Designing a minibinder for a DUF1524 protein

The binder covers a patch of strand and loop, edged by helical residues, on a DUF1524 domain-containing protein from the Bacillus cereus group. This surface mixes exposed backbone with hydrophobic, polar and acidic side chains.

Target sequence: MNNLGNLTYLLQIHQQCEFAIFSYGKMRKAAIINYPINGAKFWYYAQSMLNSAANISKFLWSFDDKDKYSEERKEIRKLLGVKNDSPLKNRKVRNCIEHYDERLLAWAKKIKENEVFTDACIGTESSYNEYSFTPFRYYTKDTNTIYYKKYTFKIDEMLNEIVMIKDKCLKILDGYGLKVNGDYMGSY

Starting sequence of the 65-residue minibinder: MELKDFDPKTQKVLLKVAKKLAKAIKAGRKGSISSEIMVRPPKIKGKSDKQIVKLLFKIAKERFG

The two are predicted to dock like this:
């Protein structure tokens, strides 16, 4: 990928990092103020954050064996210091928003006679384990974790990686002589 | 309609479900619930699901609350 291709890619990755960080800040505020009812705001921002994380992941990896851009992705990962053990290299992150309707229906079909259930909840790690039927979506305020059916998203690990990527993007862009306002949406 | 109006096998099922329901309600009070806690009740001949759900919440509150 030439310098112009690298520049375009880095600008887009940086923007997705800013979107994720902004959405995370709003998500955390909604979780704190979510008494009695900010659940819709919380899940809106959580979904936005995860979507931006998925976009960053798609810039950096493909799980398609016939990836035409494998060498370009490898070059960008090298520039950003992103390794293959990254929390963003995760098919579940990329797919959690896609197929939401099918996943909800599959979850709902498992609700048998005599089940007590809820589709979404915000609470604590200990309270999560109190449900006999696993909620479709659950956020733990105390461990900063999203459970999405059987998938687990450790938000701190994911955000630490995103902040590192953002800072690397800014440093490289400055090296190209570009002055980018790295805080489009204020502090997180 | 009361729990004692049912045969012993049905009472056992109703108590088991009501206990699960009470546990979920208690967990929701400890945390923040963004959606309501729901129950798919046992099918009981001659009773609507609405009637059984209402009974289950009553048992959950009175016996396990």
């Amino acid at each position: 990928m030439n310098n112009l291709g690298n520049l375009t890619y880095l600008l887009q990755i940086h923007q997705q990092c800013e979107f994720a960080i902004f959405s995370y800040g709003k998500m955390r505020k909604a979780a704190i103020i979510n008494y009695p009812i900010n659940g819709a705001k919380f899940w809106y921002y959580a979904q936005s954050m995860l979507n931006s994380a998925a976009n960053i992941s798609k810039f950096l990896w493909s799980f398609d064996d016939k990836d035409k851009y494998s060498e370009e992705r490898k070059e960008i990962r090298k520039l950003l210091g992103v390794k293959n053990d990254s929390p963003l290299k995760n098919r579940k992150v990329r797919n959690c928003i896609e197929h939401y309707d099918e996943r909800l229906l599959a979850w709902a079909k498992k609700i048998k006679e005599n089940e007590v259930f809820t589709d979404a909840c915000i609470g604590t790690e200990s309270s999560y384990n109190e449900y006999s039927f696993t909620p479709f979506r659950y956020y733990t305020k105390d461990t900063n974790t999203i459970y999405y059916k059987k998938y687990t998203f450790k938000i701190d690990e994911m955000l630490n990686e995103i902040v590192m990527i953002k800072d690397k993007c800014l440093k490289i862009l400055d090296g190209y002589g570009l002055k980018v306002n790295g805080d489009y949406m204020g502090s997180y | 309609m009361e729990l004692k109006d049912f045969d012993p096998k049905t009472q056992k099922v109703l108590l088991k479900v009501a206990k699960k329901l009470a546990k979920a309600i208690k967990a929701g009070r400890k945390g923040s619930i963004s959606s309501e806690i729901m129950v798919r009740p046992p099918k009981i001949k001659g009773k609507s699901d609405k009637q059984i759900v209402k009974l289950l919440f009553k048992i959950a509150k009175e016996r396990f609350g």

All structures and binding effects here are computed, and only experiments could confirm them. Each step makes replacements in the working design, the best binder up to that point.

1. What happens with aspartate in place of Ser32 and tryptophan in place of Val39? The variant scores far below the starting design. In the binder's loop, Ser32 makes a backbone hydrogen bond with target Ile122, and Val39 rests against target Val116. The replacements add charge and bulk, but the variant cannot be placed reliably on the target, so neither can be singled out.

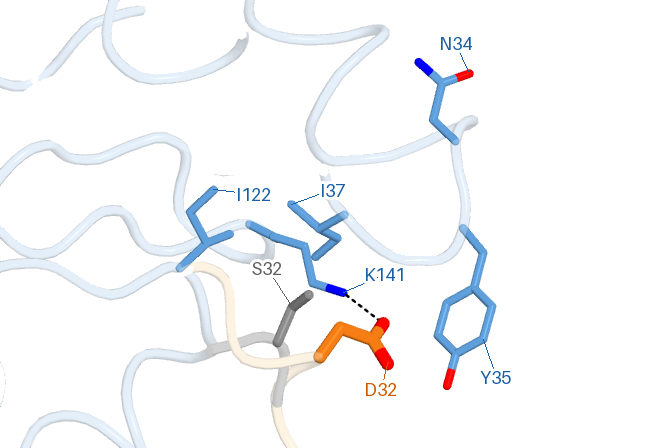
Aspartate in place of Ser32 near target Tyr35, Ile122 and Lys141, with the old side chain gray, the new one orange and target residues blue. Throughout, dashed lines are the polar contacts of just the one model drawn; the description keeps to bonds found in a majority of the models.

2. How does the binder fare with leucine in place of Met38 and aspartate in place of Arg40? It is predicted to bind much worse. Met38 lies against target Phe117, while Arg40 runs along target Ile111 to Glu115 and hydrogen-bonds to the Ile111 backbone. No dependable arrangement emerges for the variant. A short, negative side chain may suit this glutamate-bearing stretch poorly, though the leucine could also contribute.

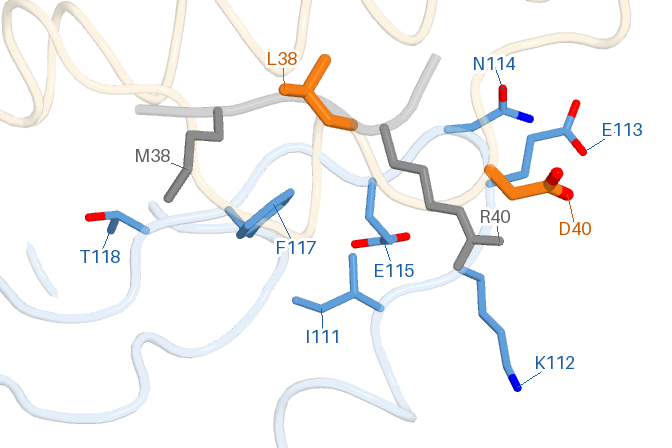
Aspartate in place of Arg40 and leucine in place of Met38, overlaid on the earlier pose beside target Ile111, Glu115 and Phe117.

3. What about alanine in place of Glu36 and asparagine in place of Lys43? Predicted affinity is far lower. Both original loop residues bond through their backbones, to target Thr118 and Glu113 respectively. The new residues could in principle do the same, yet the binder's position becomes uncertain. The contacts do not explain this result.

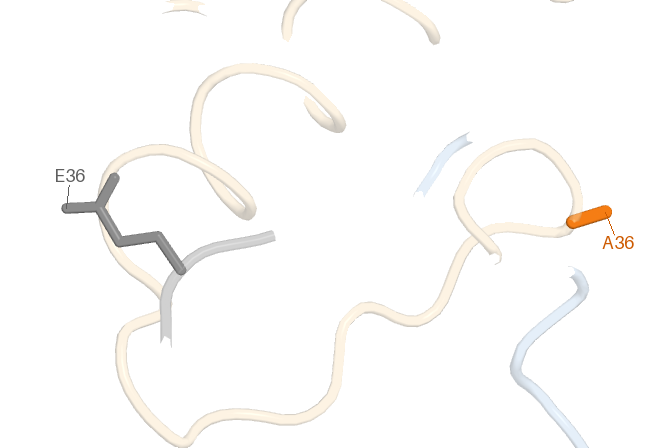
Alanine in place of Glu36, overlaid on the earlier pose, with no target residue near enough to draw.

4. What follows from serine in place of Val17, glutamine in place of Ser32 and histidine in place of Glu36? The modelled interface deteriorates sharply, leaving no trustworthy structure. Val17, in the binder's first helix, touches target Asn114, and the two loop residues hold target Ile122 and Thr118 by backbone bonds. Serine offers less packing surface than valine, which may be part of the cost.

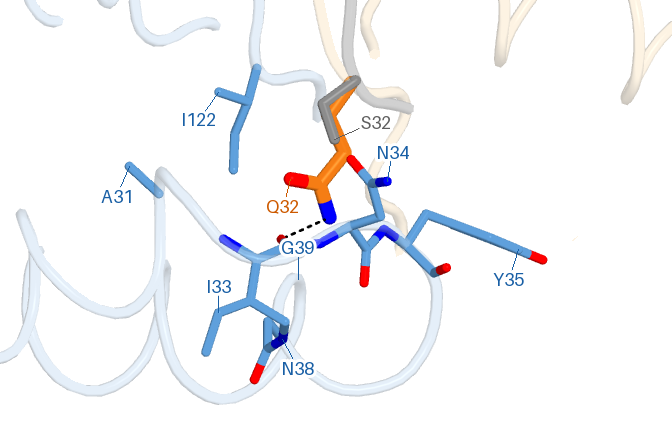
Glutamine in place of Ser32, near target Asn34, Tyr35 and Ile122.

5. Where do lysine in place of Ala24 and aspartate in place of Glu36 lead? They are predicted to destabilize the complex greatly. Ala24 tucks the helix against target Tyr131, where a long, charged side chain may be hard to fit. Aspartate keeps the charge of Glu36 but has different backbone preferences, which could disturb the bond to target Thr118. Without a reliable placement, both ideas remain guesses.

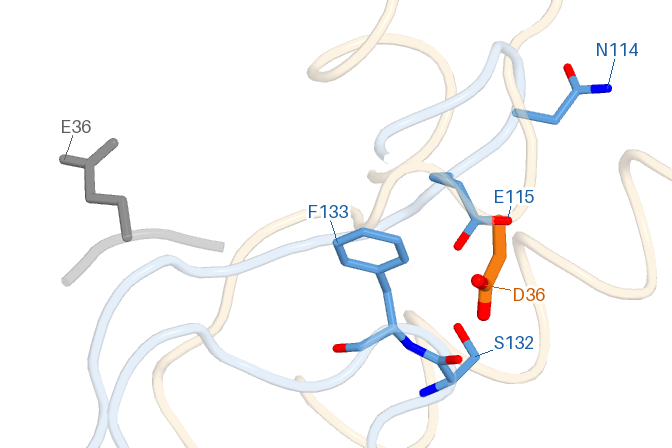
Aspartate in place of Glu36, overlaid on the earlier pose near target Asn114, Glu115 and Ser132.

6. What is the effect of histidine in place of Ala27, aspartate in place of Ser32 and threonine in place of Ser35? The modelled interface improves, and all three enter the working design. His27 keeps alanine's contact with target Glu130 but not with Tyr131. Asp32 only grazes target Ile122, its former backbone partner. Thr35 hydrogen-bonds to target Thr118, whereas serine bonds to Asp119 and Ala120. These shifts do not clearly account for the gain, but they show that aspartate, also present in step 1, is acceptable in different company.

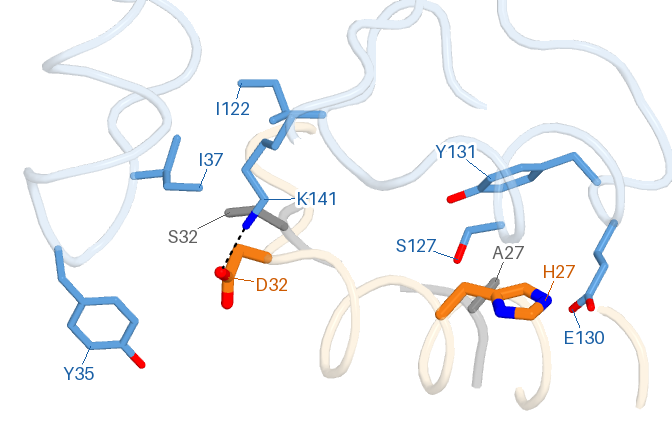
Aspartate in place of Ser32 and histidine in place of Ala27, with target Ile122, Ser127, Glu130 and Tyr131.

7. How about methionine in place of Gly31, lysine in place of Arg40 and isoleucine in place of Pro42? This variant scores far below the working design and finds no clear position. Gly31 brushes target Ile122, Gly123 and Lys141, and Pro42 leans on target Asn114. Lysine preserves the charge of Arg40 without its branched hydrogen-bonding group, so a positive charge there is not enough to protect this combination.

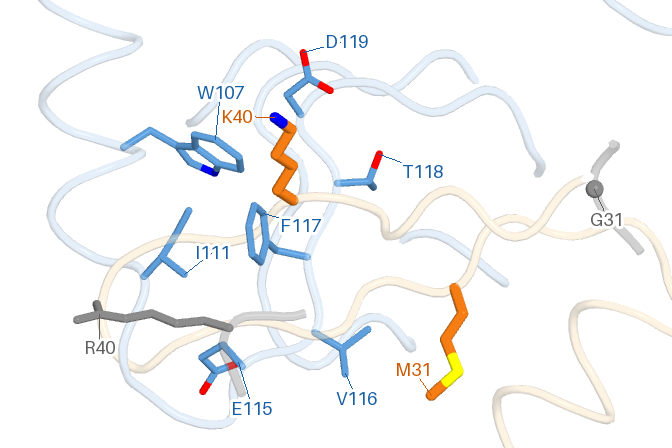
Lysine in place of Arg40 and methionine in place of Gly31, overlaid on the earlier pose with target Ile111, Glu115 and Phe117.

8. What comes of isoleucine in place of both Gly31 and Thr35? Predicted affinity is much lower, and the new contacts cannot be read with confidence. Isoleucine is branched like threonine but lacks its hydroxyl, so the hydrogen bond to target Thr118 may be lost. Gly31 hardly meets the target, but it may allow a loop shape that isoleucine resists.

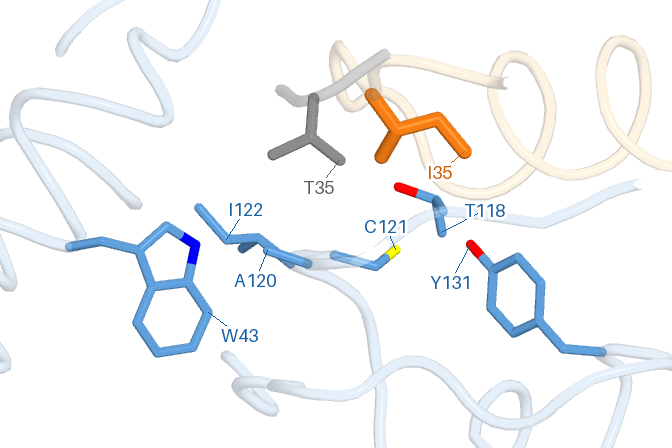
Isoleucine in place of Thr35, near target Trp43, Thr118 and Ala120.

9. And histidine in place of Gly31, tryptophan in place of Ile33 and leucine in place of Pro41? The design is predicted to bind far worse, with no well-defined placement. All three original residues only skim the target, the first two near Ile122 and the proline near Glu113 and Asn114. With so little contact to lose, crowding or an altered loop shape is a plausible cause.

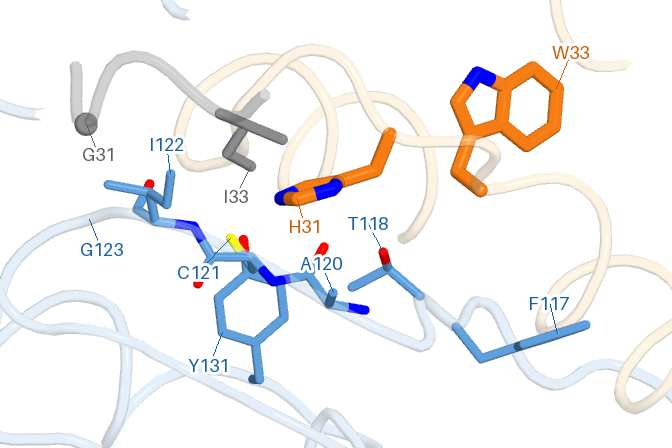
Tryptophan in place of Ile33 and histidine in place of Gly31, overlaid on the earlier pose by target Cys121, Ile122 and Gly123.

10. What do proline in place of Ser34 and tryptophan in place of Val39 do? They are predicted to stabilize the complex, and both are carried forward. Ser34 by now has no steady partner, whereas proline nestles against target Thr118 and Cys121 and may stiffen the loop. Trp39 keeps valine's contact with target Val116. Elsewhere, binder Lys30 gains a salt bridge to target Glu130, and binder Lys20 and Asp32 settle against Glu115 and Cys121, although Arg40 lets go of target Ile111 and Lys112. The credit cannot be divided between the two replacements.

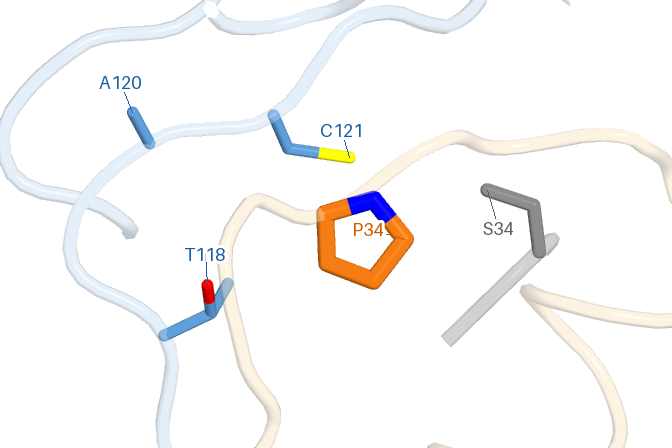
Proline in place of Ser34 beside target Thr118, Ala120 and Cys121, with the old binder overlaid on the new pose.

11. What results from phenylalanine in place of His27, leucine in place of Asp32 and asparagine in place of Glu36? The modelled interface deteriorates severely. In the working design, His27 and Asp32 now both hydrogen-bond to target Ser127, and Asp32 also bonds to Tyr131. Phenylalanine and leucine side chains cannot make these bonds, a likely cost, though the variant's structure is too uncertain to confirm it or to clear the asparagine.

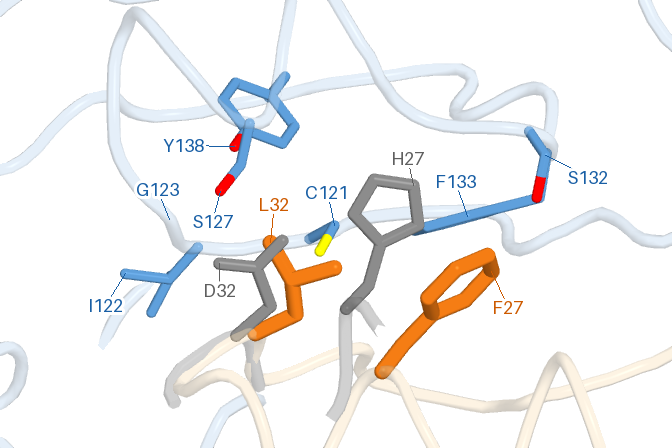
Leucine in place of Asp32 and phenylalanine in place of His27, with target Cys121, Ser127 and Tyr138.

12. How does the complex respond to methionine in place of Ala24, isoleucine in place of Pro34 and tyrosine in place of Ile37? The variant scores far below the working design. Met24 reaches target Val116, Phe117, Thr118 and Tyr131, much more than alanine does, and Tyr37 stays marginal. However, Ile34 loses proline's contact with target Cys121, and binder Thr35 loses its hydrogen bonds to target Thr118, Asp119 and Ala120. Extra packing apparently cannot make up for a loosened loop.

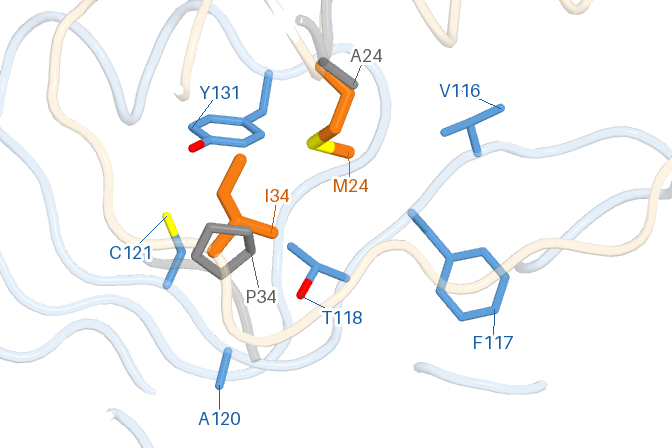
Isoleucine in place of Pro34 and methionine in place of Ala24, with target Val116, Thr118, Cys121 and Tyr131.

13. What happens with asparagine in place of His27, valine in place of Ile33 and tryptophan in place of Met38? Predicted affinity is far lower. Asn27 still touches target Tyr131 but lacks histidine's bond to Ser127 and its contact with Glu130. Val33 and Trp38 keep their backbone bonds, yet the first loses target Ile37 and the second loses Thr118 and Asp119. Backbone pairing seems to need support from the side chains.

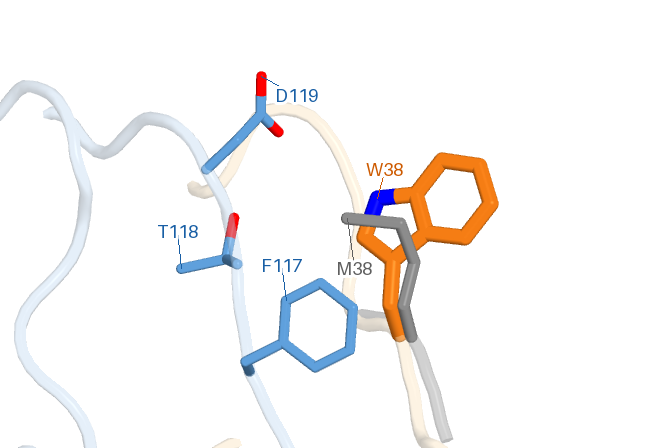
Tryptophan in place of Met38, beside target Phe117, Thr118 and Asp119.

14. What about tyrosine in place of Ile33, phenylalanine in place of Pro34 and leucine in place of Pro42? Together they are predicted to destabilize the complex strongly, and no convincing bound structure appears. Ile33 pairs with the backbone of target Ile122, Pro34 fits against Thr118 and Cys121, and Pro42 only grazes Asn114. Adjacent aromatic rings may crowd the strand, while removing two prolines may slacken the loop.

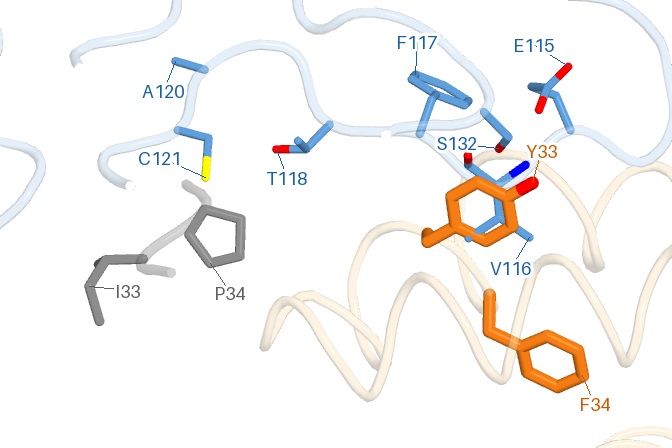
Tyrosine in place of Ile33 and phenylalanine in place of Pro34, overlaid on the earlier pose near target Thr118, Ala120 and Cys121.

15. Where do methionine in place of Ile33 and glutamine in place of Glu36 lead? The variant is predicted to bind better and becomes the working design. Met33 keeps the backbone bond to target Ile122 and now packs against that residue instead of target Ile37. Gln36 keeps the bond to target Thr118 while shedding a negative charge, perhaps helpful near Asp119. Binder Asp32 gains a hydrogen bond to target Tyr138, Thr35 trades its Thr118 bond for one to the Ala120 backbone, and Met38 leaves Thr118. Either replacement could be responsible.

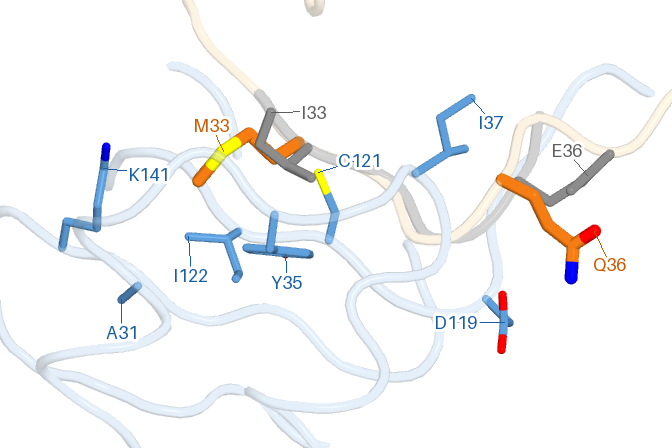
Methionine in place of Ile33 and glutamine in place of Glu36, with target Ile37, Asp119 and Ile122.

16. What follows from asparagine in place of Val17, arginine in place of His27 and tyrosine in place of Thr35? The modelled interface deteriorates greatly. Asn17 still meets target Asn114, but Arg27 gives up Ser127 and Glu130, keeping only Tyr131. Tyr35 reaches target Gly39 and Ala40 and stays paired with Ala120, though without threonine's side-chain bond. Binder Lys20 also loses its packing against target Glu115 and Val116. These losses probably outweigh the ring's new contacts.

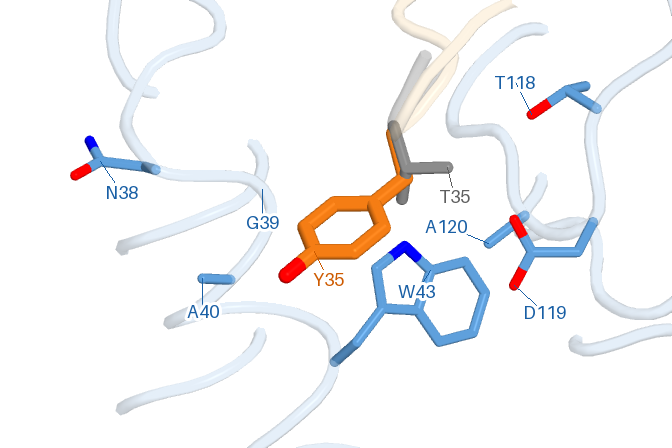
Tyrosine in place of Thr35, near target Gly39, Ala40, Trp43 and Ala120.

The best design comes from step 15 and scores far above the start, with a confidently predicted interface. It carries His27, Asp32, Met33, Pro34, Thr35, Gln36 and Trp39.

Final sequence: MELKDFDPKTQKVLLKVAKKLAKAIKHGRKGDMPTQIMWRPPKIKGKSDKQIVKLLFKIAKERFG

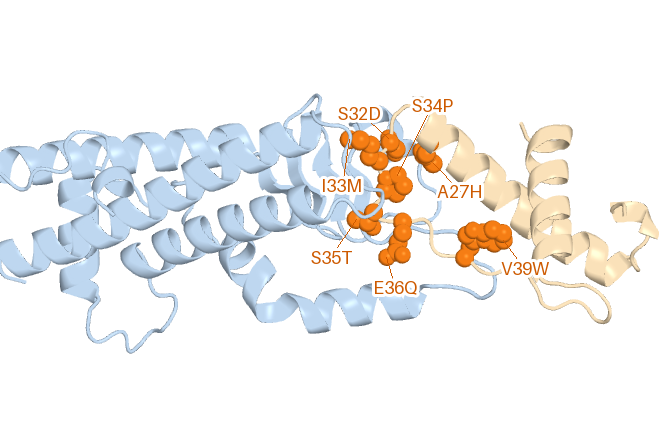
The whole final complex, with the target pale blue, the binder pale orange and side chains that differ from the start as orange spheres.

What does this target want from a binder? The predictions favor a loop whose backbone, at positions 33, 35, 36 and 38, bonds along target Phe117 to Ile122. They favor flexible hydrophobic side chains at 33 and 38, proline at 34, a small hydroxyl-bearing residue at 35 and glutamine at 36. Histidine at 27 and aspartate at 32 together supply hydrogen bonds to target Ser127, Tyr131 and Tyr138. Binder Leu21 and Trp39 cover target Val116, while Lys20 and Lys30 form salt bridges with target Glu115 and Glu130.

The predictions disfavor combinations that replace binder Gly31 or Arg40, enlarge Ala24, put aromatic rings at 33 to 35, or remove the hydrogen bonds at 27, 32 and 35. Because every step changes several residues, these preferences depend on context: Asp32 and Trp39 together score far below the start in step 1, yet both belong to the best design.